The target is a DUF3558 domain-containing protein from Nocardia.

Target sequence: MSGGCSSTTDGTPTAPTTQDKQAATAALWDPCTIPHETWQQVGVAPSTLRPTIAGSDHVDGFKHCGGHDVPWTFGVDVWSQIYSVDDYRHKESGTTFTPVTIAGRDGFEYHKTADECNLIFASEKGSYSIEVLKQDPESAVVPCDQATTVANAIVPLFPR

Starting binder sequence: MEEKRLKFSQKELFKILKALDKGENLDEVLKKYGLTEEELIFGAFIRGGVFRGHFSDEEKVKIIKNSKLVNEEIKKRLIEEIEKR

Co-folded model of the target and the binder:
């Protein structure tokens, strides 16, 4: 009779707190640590690199670095995020995720429009993404081909 | 779907962004394309990373509410776009 009362709500949070999410974000790998030489190798001008996310200095759950080539024919965004590949598959449930292996790392390729390509790879802390956006619609840039080129140089730098 | 709510194409957005990056005057660029600053910002959000990117709907709302780039009317419109799902 005494064993039926197990009101152990201590240490079992019902929802993540702002501090929990902020701590997880602080622990993310920072894509802006990618060396300038690597960005240049994939056609991104280091002078264009910005960590900001849609004009914001910080968004809980994410670290970002992105830039573009000198003529701005395409942009590259590299993400480190607390959300898993499965989280993105659910978010983009109407989109085909195609398995890929790049630089020996398994991930997925997906795109919602013809002018973008996303590559996403699982990590211990969530996931890493590489996004290429064709900025000049009249250029010959093929988003997923460009994304693969970028990923071959950048994926080796991804932590576990 | 998002094209129903925009006054400019992807090609026009690219030209606007390139002109601004080169240092052209914002008001002159807006006049050239027949846009208000609010319309440009709204369209950039819709075509940009907030709506195309890596965020949940909850995160999109939080980013929009905290944005220093848009006024309260634009924030309401962007949040409504998310809630129409």
């Amino acid at each position: 009779m005494s064993g039926g009362c197990s009101s152990t709500t201590d240490g079992t949070p019902t929802a993540p707190t702002t501090q929990d999410k902020q701590a997880a974000t602080a622990a993310l790998w920072d894509p802006c640590t990618i060396p300038h030489e690597t960005w240049q190798q994939v056609g991104v001008a280091p002078s264009t690199l910005r960590p900001t996310i849609a004009g914001s200095d910080h968004v809980d759950g994410f670290k970002h670095c992105g830039g573009h080539d000198v003529p701005w024919t395409f942009g590259v965004d590299v993400w480190s995020q607390i959300y898993s590949v499965d989280d993105y598959r659910h978010k983009e449930s109407g989109t085909t995720f195609t398995p890929v292996t790049i630089a020996g790392r398994d991930g997925f390729e997906y795109h919602k429009t013809a002018d973008e390509c996303n590559l996403i790879f699982a990590s211990e802390k969530g996931s890493y993404s590489i996004e290429v956006l064709k900025q000049d619609p009249e250029s010959a840039v093929v988003p997923c081909d460009q994304a693969t080129t970028v990923a071959n140089a950048i994926v080796p730098l991804f932590p576990r | 779907m998002e094209e129903k709510r925009l006054k400019f194409s992807q090609k026009e957005l690219f030209k606007i962004l390139k002109a601004l990056d080169k240092g052209e005057n914002l008001d002159e660029v807006l006049k050239k394309y027949g846009l208000t600053e609010e319309e440009l910002i709204f369209g950039a959000f819709i075509r940009g990373g907030v709506f195309r990117g890596h965020f949940s709907d909850e995160e999109k709302v939080k980013i929009i509410k905290n944005s220093k780039l848009v006024n309260e009317e634009i924030k309401k419109r962007l949040i409504e776009e998310i809630e129409k799902r």

All structures and binding effects described here are predicted by computation, not measured in a laboratory.

## Mutant 1

Swapping binder leucine 17 to phenylalanine, phenylalanine 55 to isoleucine and leucine 69 to isoleucine leaves predicted binding essentially unchanged, so the starting design remains the running best. In a binder loop, Ile55 keeps the packing against target Phe62 and Trp79 but loses Ile53, suggesting that a smaller hydrophobic residue can serve here. Binder positions 17 and 69 give up only marginal contacts.

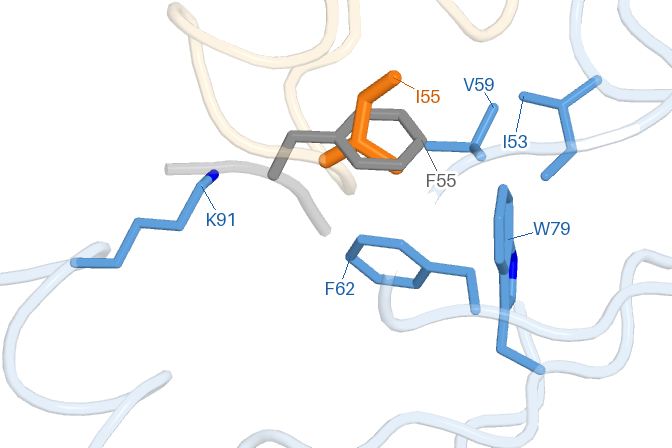
Phenylalanine 55 to isoleucine near target Ile53, Phe62 and Trp79, with the old side chain gray, the new one orange and target residues blue. Only one of the repeated predictions is pictured each time, with dashes for its possible hydrogen bonds; the text follows the consensus of the predictions, so the two can differ.

## Mutant 2

With histidine 54 to glutamine, glutamate 59 to leucine and leucine 69 to lysine, the binder ranks lower. Previously, its loop residue His54 hydrogen-bonds to target Trp79 and Glu131, while its Glu59, in helix 4, forms a salt bridge with target Lys21. Losing these polar contacts may matter, but the mutant cannot be placed reliably.

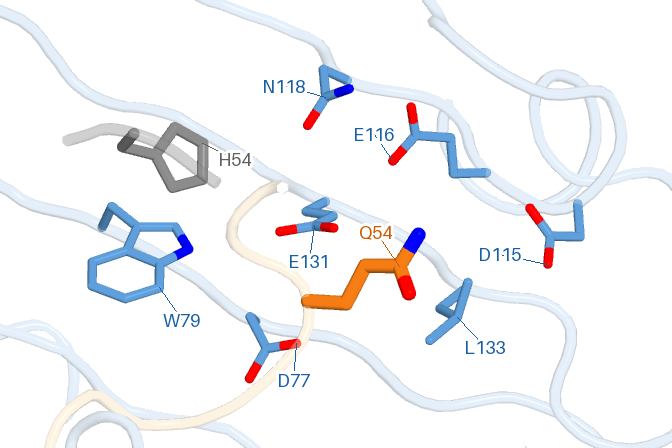
Histidine 54 to glutamine, overlaid on the earlier pose, near target Trp79 and Glu131.

## Mutant 3

Changing binder lysine 11 to asparagine, phenylalanine 14 to proline, phenylalanine 55 to glutamate and lysine 60 to glutamate is predicted to weaken binding. The new arrangement is uncertain. The swaps remove a charge partner for target Glu138 and rings that meet target Trp72 and Trp79, and proline may also distort the binder's helix 1.

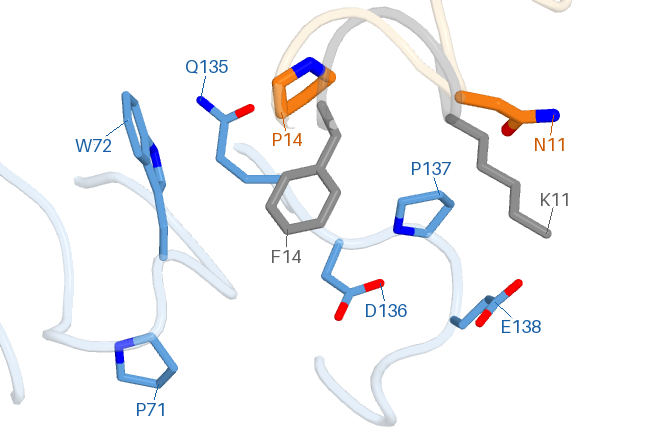
Phenylalanine 14 to proline and lysine 11 to asparagine, overlaid on the earlier pose, near target Trp72 and Glu138.

## Mutant 4

A binder carrying aspartate 21 to histidine and glutamate 59 to aspartate ranks higher and becomes the running best. Its His21, in helix 1, still rests against target Trp72, while the shorter Asp59 loses the salt bridge to target Lys21 and only grazes Phe62 and Tyr83. Binder His54 gains hydrogen bonds to target Gln81 and Tyr88, so the benefit may be indirect.

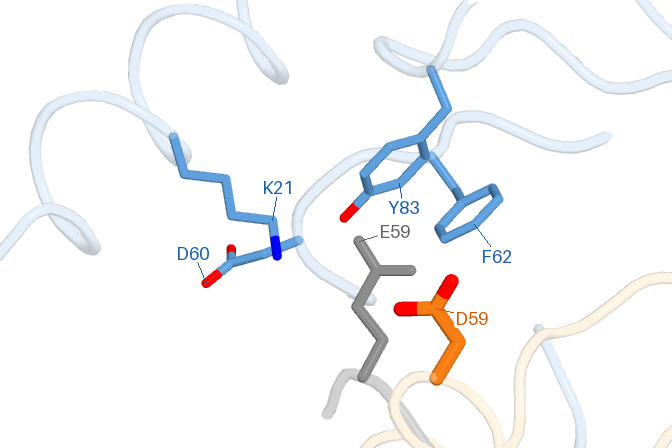
Glutamate 59 to aspartate near target Lys21, Phe62 and Tyr83.

## Mutant 5

The binder swaps are glycine 43 to asparagine, glycine 49 to valine, glycine 53 to tyrosine and lysine 62 to aspartate. Predicted binding is greatly improved, and all four are carried forward.

Where glycine offers little contact, the loop's new Tyr53 lies against target Glu92, Tyr110 and Lys112 and hydrogen-bonds to Glu116 and Asn118, a site suited to a ring with a polar tip. Binder Asp62 removes a positive charge near target Lys21, and binder Arg52 gains salt bridges to target Asp77 and Glu131. The helix 3 swaps at 43 and 49 add little contact. Tyr53 is a plausible contributor, but its effect is not isolated.

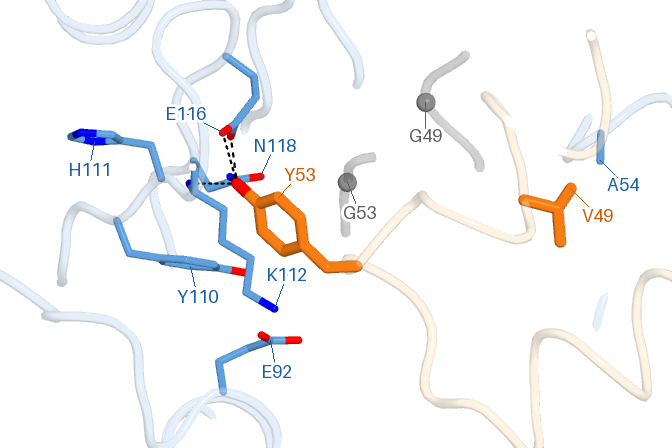
Glycine 53 to tyrosine and glycine 49 to valine, with target Ala54, Tyr110, Glu116 and Asn118.

## Mutant 6

Together, phenylalanine 14 to tyrosine, phenylalanine 45 to alanine, tyrosine 53 to glutamine and phenylalanine 55 to histidine rank the binder far lower. Its Gln53 keeps the backbone hydrogen bond to target Lys91 but packs only against Lys112, and its His55 loses target Ile53. Binder His54 also loses its hydrogen bond to target Glu131. These loop losses probably outweigh a new bond from binder Tyr14 to the target's Trp72 backbone.

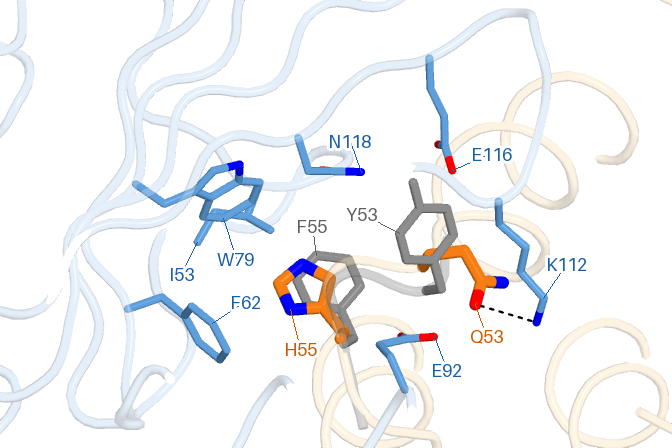
Tyrosine 53 to glutamine and phenylalanine 55 to histidine near target Ile53, Trp79 and Lys112.

## Mutant 7

Binder lysine 11 to glutamate, combined with phenylalanine 45 to isoleucine, is predicted to weaken binding sharply. Lys11 packs against target Pro137 and pairs with Glu138, whereas binder Glu11 makes no lasting contact, possibly through charge repulsion. Binder Ile45 also loses a light touch on target Ala54.

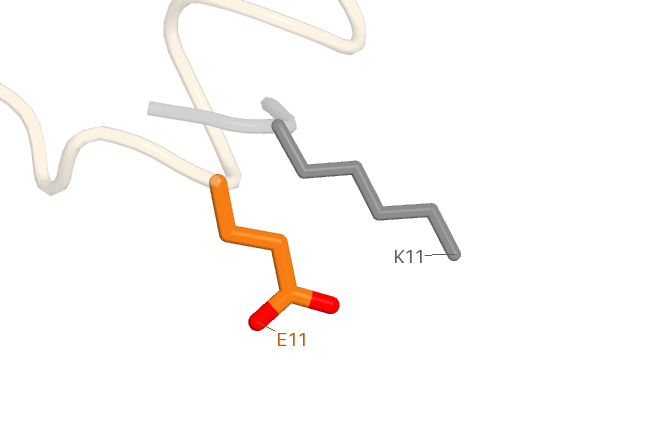
Lysine 11 to glutamate, with the old binder overlaid on the new pose and no target residue near enough to draw.

## Mutant 8

With glutamine 10 to aspartate, lysine 11 to arginine, leucine 17 to isoleucine and serine 56 to glycine, the binder underperforms in silico. Its Ile17 gains packing against target Trp72, but its Arg11 lacks the salt bridge to target Glu138, and its Arg52 loses the one to target Asp77. The lost charge pairs may explain the decline.

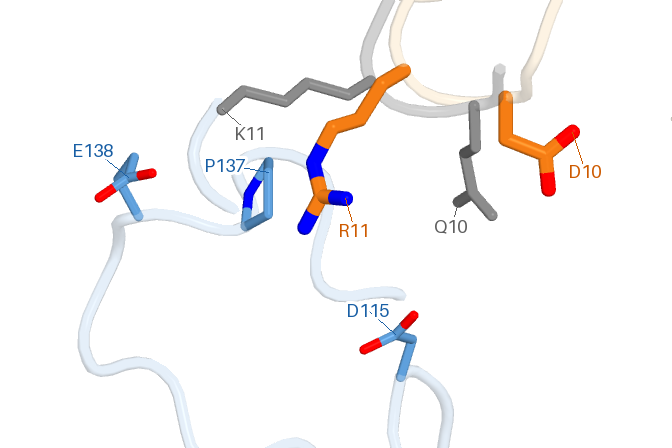
Lysine 11 to arginine and glutamine 10 to aspartate near target Asp115, Pro137 and Glu138.

## Mutant 9

After swapping binder leucine 17 to phenylalanine, phenylalanine 45 to glutamate and phenylalanine 55 to lysine, predicted binding is reduced. The binder shifts, so that its Phe17 and Glu45 meet target Trp72 in place of its Phe14 and His21. Binder Lys55 retains target Phe62 but loses Ile53 and Trp79, suggesting that a charge suits this hydrophobic patch poorly.

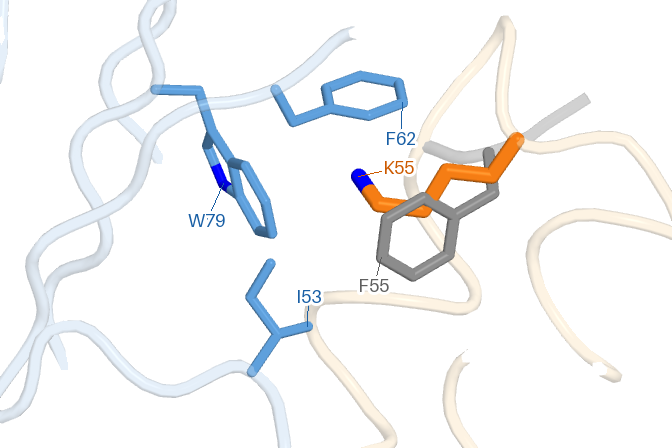
Phenylalanine 55 to lysine near target Ile53, Phe62 and Trp79.

## Mutant 10

This binder combines lysine 11 to leucine, aspartate 59 to serine and leucine 69 to phenylalanine, and ranks far lower. In the running best, Asp59 pairs with target Lys21 and hydrogen-bonds to Tyr83; serine does neither. Binder Leu11 keeps target Pro137 but cannot pair with Glu138, and binder position 69 still meets target Gly55. The lost polar contacts are the likeliest cause.

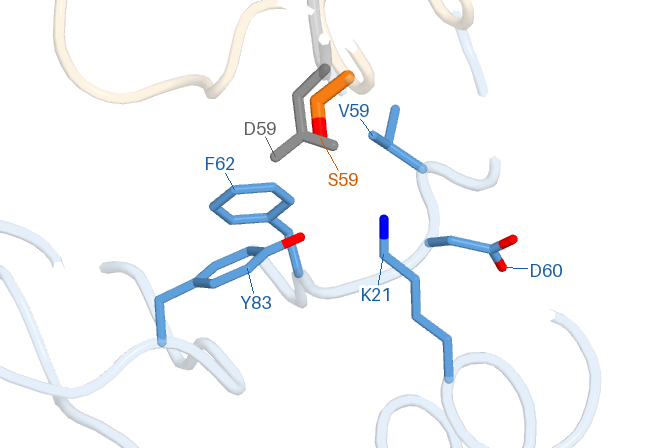
Aspartate 59 to serine near target Lys21, Phe62 and Tyr83.

## Mutant 11

Changing binder lysine 18 to methionine, histidine 21 to glycine, arginine 52 to glycine and phenylalanine 55 to tryptophan greatly reduces predicted binding. No dependable model of the complex emerges. The swaps remove side chains that engage the target's Pro71 backbone, His68, Trp72, Asp77 and Glu131, and tryptophan may crowd the hydrophobic patch.

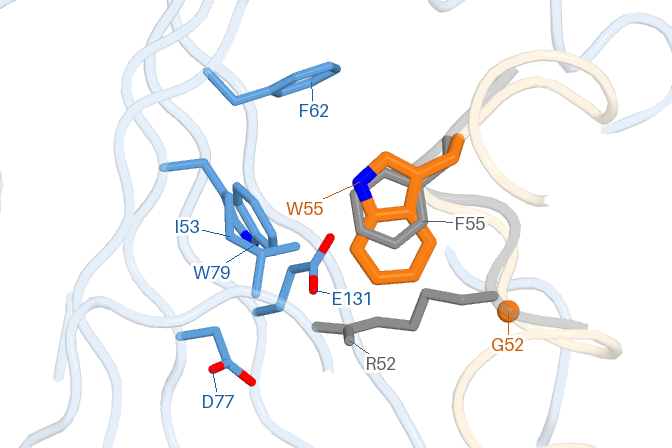
Phenylalanine 55 to tryptophan and arginine 52 to glycine, with target Phe62, Asp77, Trp79 and Glu131.

## Mutant 12

With lysine 11 to arginine, leucine 17 to threonine and phenylalanine 45 to leucine, the binder ranks about level, and the running best stands. Here its Arg11 does pair with target Glu138. Binder Thr17 adds packing against target Trp72, perhaps offsetting the lost hydrogen bond between binder His54 and target Glu131.

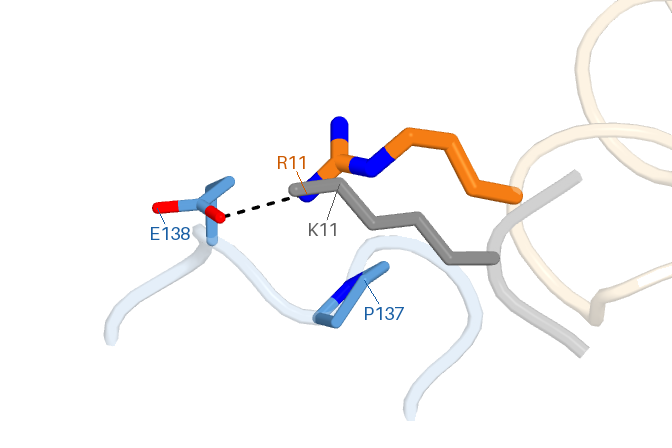
Lysine 11 to arginine near target Pro137 and Glu138.

## Mutant 13

A binder bearing histidine 54 to tyrosine, aspartate 59 to leucine and isoleucine 63 to lysine underperforms heavily in silico. Its position on the target is unresolved. Tyrosine may not fit histidine's hydrogen-bond network with target Gln81, Tyr88 and Glu131, leucine cannot pair with target Lys21, and lysine puts a charge where isoleucine meets target Val59.

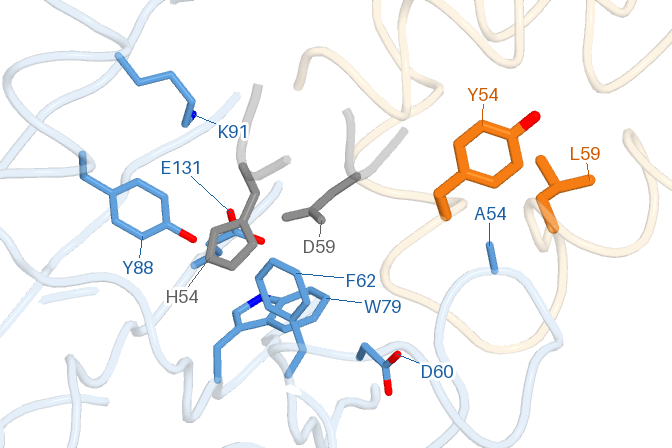
Histidine 54 to tyrosine and aspartate 59 to leucine, overlaid on the earlier pose, near target Phe62, Tyr88 and Glu131.

## Mutant 14

Swapping binder lysine 4 to phenylalanine, leucine 6 to isoleucine and phenylalanine 45 to leucine is predicted to strengthen binding, giving a new running best. Direct contacts do not explain this: positions 4 and 6 have no steady partner, and position 45 still only brushes target Ala54. Elsewhere, binder Lys18 gains a possibly helpful salt bridge to target Asp136, although binder Asp62 now lies near the similarly charged target Asp60.

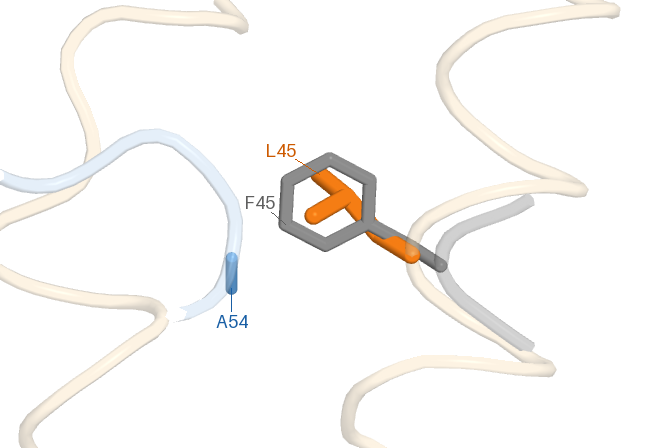
Phenylalanine 45 to leucine near target Ala54.

## Mutant 15

Binder lysine 11 to glutamine, phenylalanine 14 to tryptophan, leucine 45 to isoleucine and leucine 69 to alanine leave predicted binding about unchanged and are not kept. Trp14 adds a hydrogen bond to the target's Trp72 backbone, perhaps balancing the lost bridge between binder Lys18 and target Asp136. Binder Gln11 preserves packing against target Pro137, the only contact Lys11 makes in the running best.

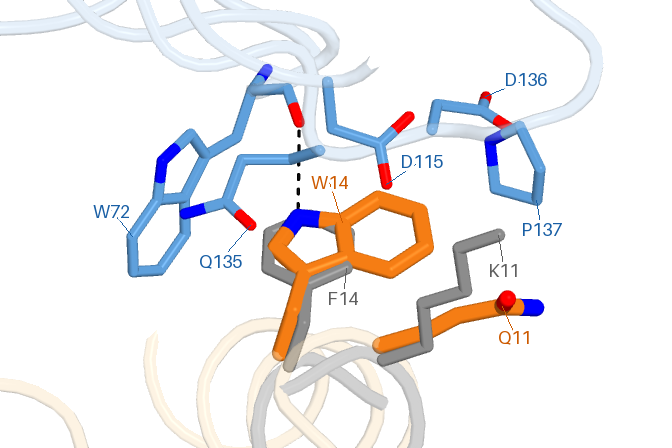
Phenylalanine 14 to tryptophan and lysine 11 to glutamine near target Trp72, Asp136 and Pro137.

## Mutant 16

With binder glutamine 10 to leucine, phenylalanine 14 to lysine, histidine 54 to proline and aspartate 59 to glutamate, predicted binding is severely reduced. The new contacts cannot be assigned with confidence. Proline cannot reproduce histidine's hydrogen bonds, and lysine removes the ring beside target Trp72. Glutamate 59, present in the starting binder, seems less likely to be disruptive.

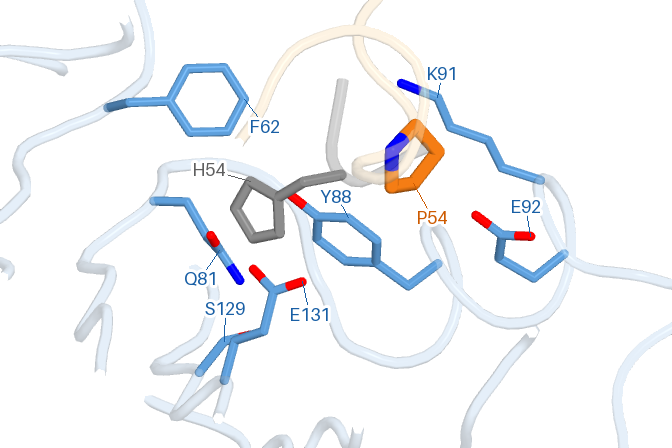
Histidine 54 to proline near target Gln81, Tyr88 and Glu131.

## Mutant 17

The binder with leucine 45 to isoleucine, isoleucine 63 to methionine and serine 67 to tryptophan ranks much lower. It has no trustworthy docked arrangement, and the modest old contacts explain little. Methionine may disturb packing against target Val59, or tryptophan may be too bulky where serine just reaches target Ser56.

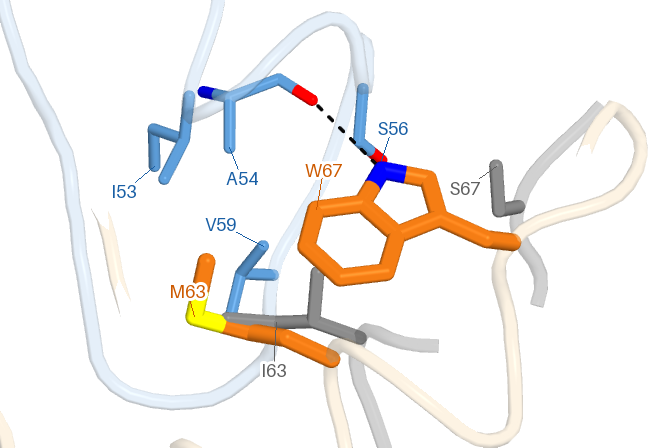
Isoleucine 63 to methionine and serine 67 to tryptophan near target Ser56 and Val59.

## Mutant 18

Changing binder phenylalanine 14 to isoleucine, leucine 45 to tyrosine and leucine 69 to methionine is predicted to weaken binding. Ile14 still meets target Trp72 and Gln135, and binder Tyr45 adds a hydrogen bond to the target's Ala54 backbone. Losing the ring at 14, or the bridge from binder Lys18 to target Asp136, may outweigh that gain.

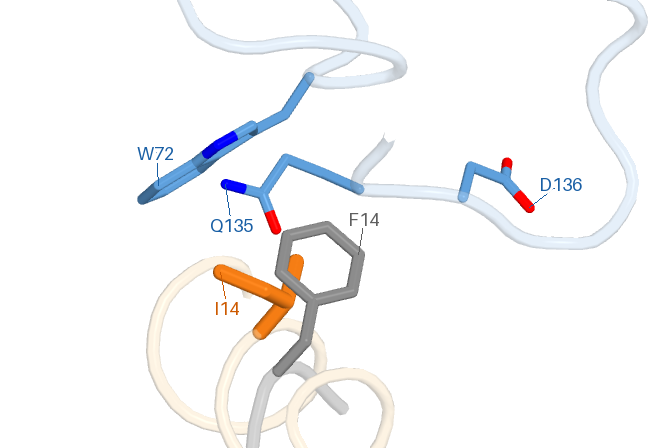
Phenylalanine 14 to isoleucine near target Trp72, Gln135 and Asp136.

## What the predictions favor

The overall best is mutant 14, which also carries the swaps of mutants 4 and 5. It ranks far higher than the start, and its interface is predicted with confidence.

Final binder sequence: MEEFRIKFSQKELFKILKALHKGENLDEVLKKYGLTEEELIFNALIRGVVFRYHFSDEDKVDIIKNSKLVNEEIKKRLIEEIEKR

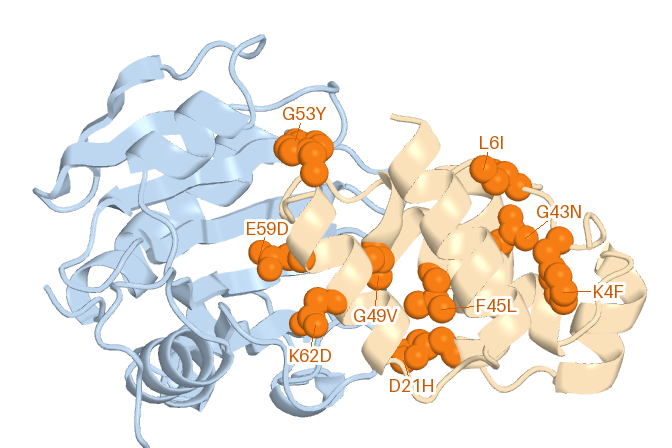
The final complex, with the target pale blue, the binder pale orange and side chains that differ from the start as orange spheres.

Because swaps always come in groups, preferences at single positions are inferences. The predictions favor an interface centered on the binder loop: a positive Arg52 for target Asp77 and Glu131; Tyr53 for packing and hydrogen bonds around target Tyr110, Glu116 and Asn118; His54 for hydrogen bonds to target Gln81, Tyr88 and Glu131; and a hydrophobic phenylalanine or isoleucine at 55 for target Phe62 and Trp79.

In binder helix 1, they favor an aromatic residue at 14 and histidine at 21 against target Trp72, with binder Lys18 reaching target Pro71 and Asp136. Binder position 11 suits lysine, with arginine or glutamine tolerated in some combinations. In helix 4, they favor aspartate at 59 for target Lys21 and Tyr83, and isoleucine at 63 for target Val59.

The predictions disfavor combinations that replace binder Arg52, Tyr53 or His54, put a charge at 55, remove the acid at 59, or introduce glutamate at 11, a nonaromatic residue at 14 or tryptophan at 67.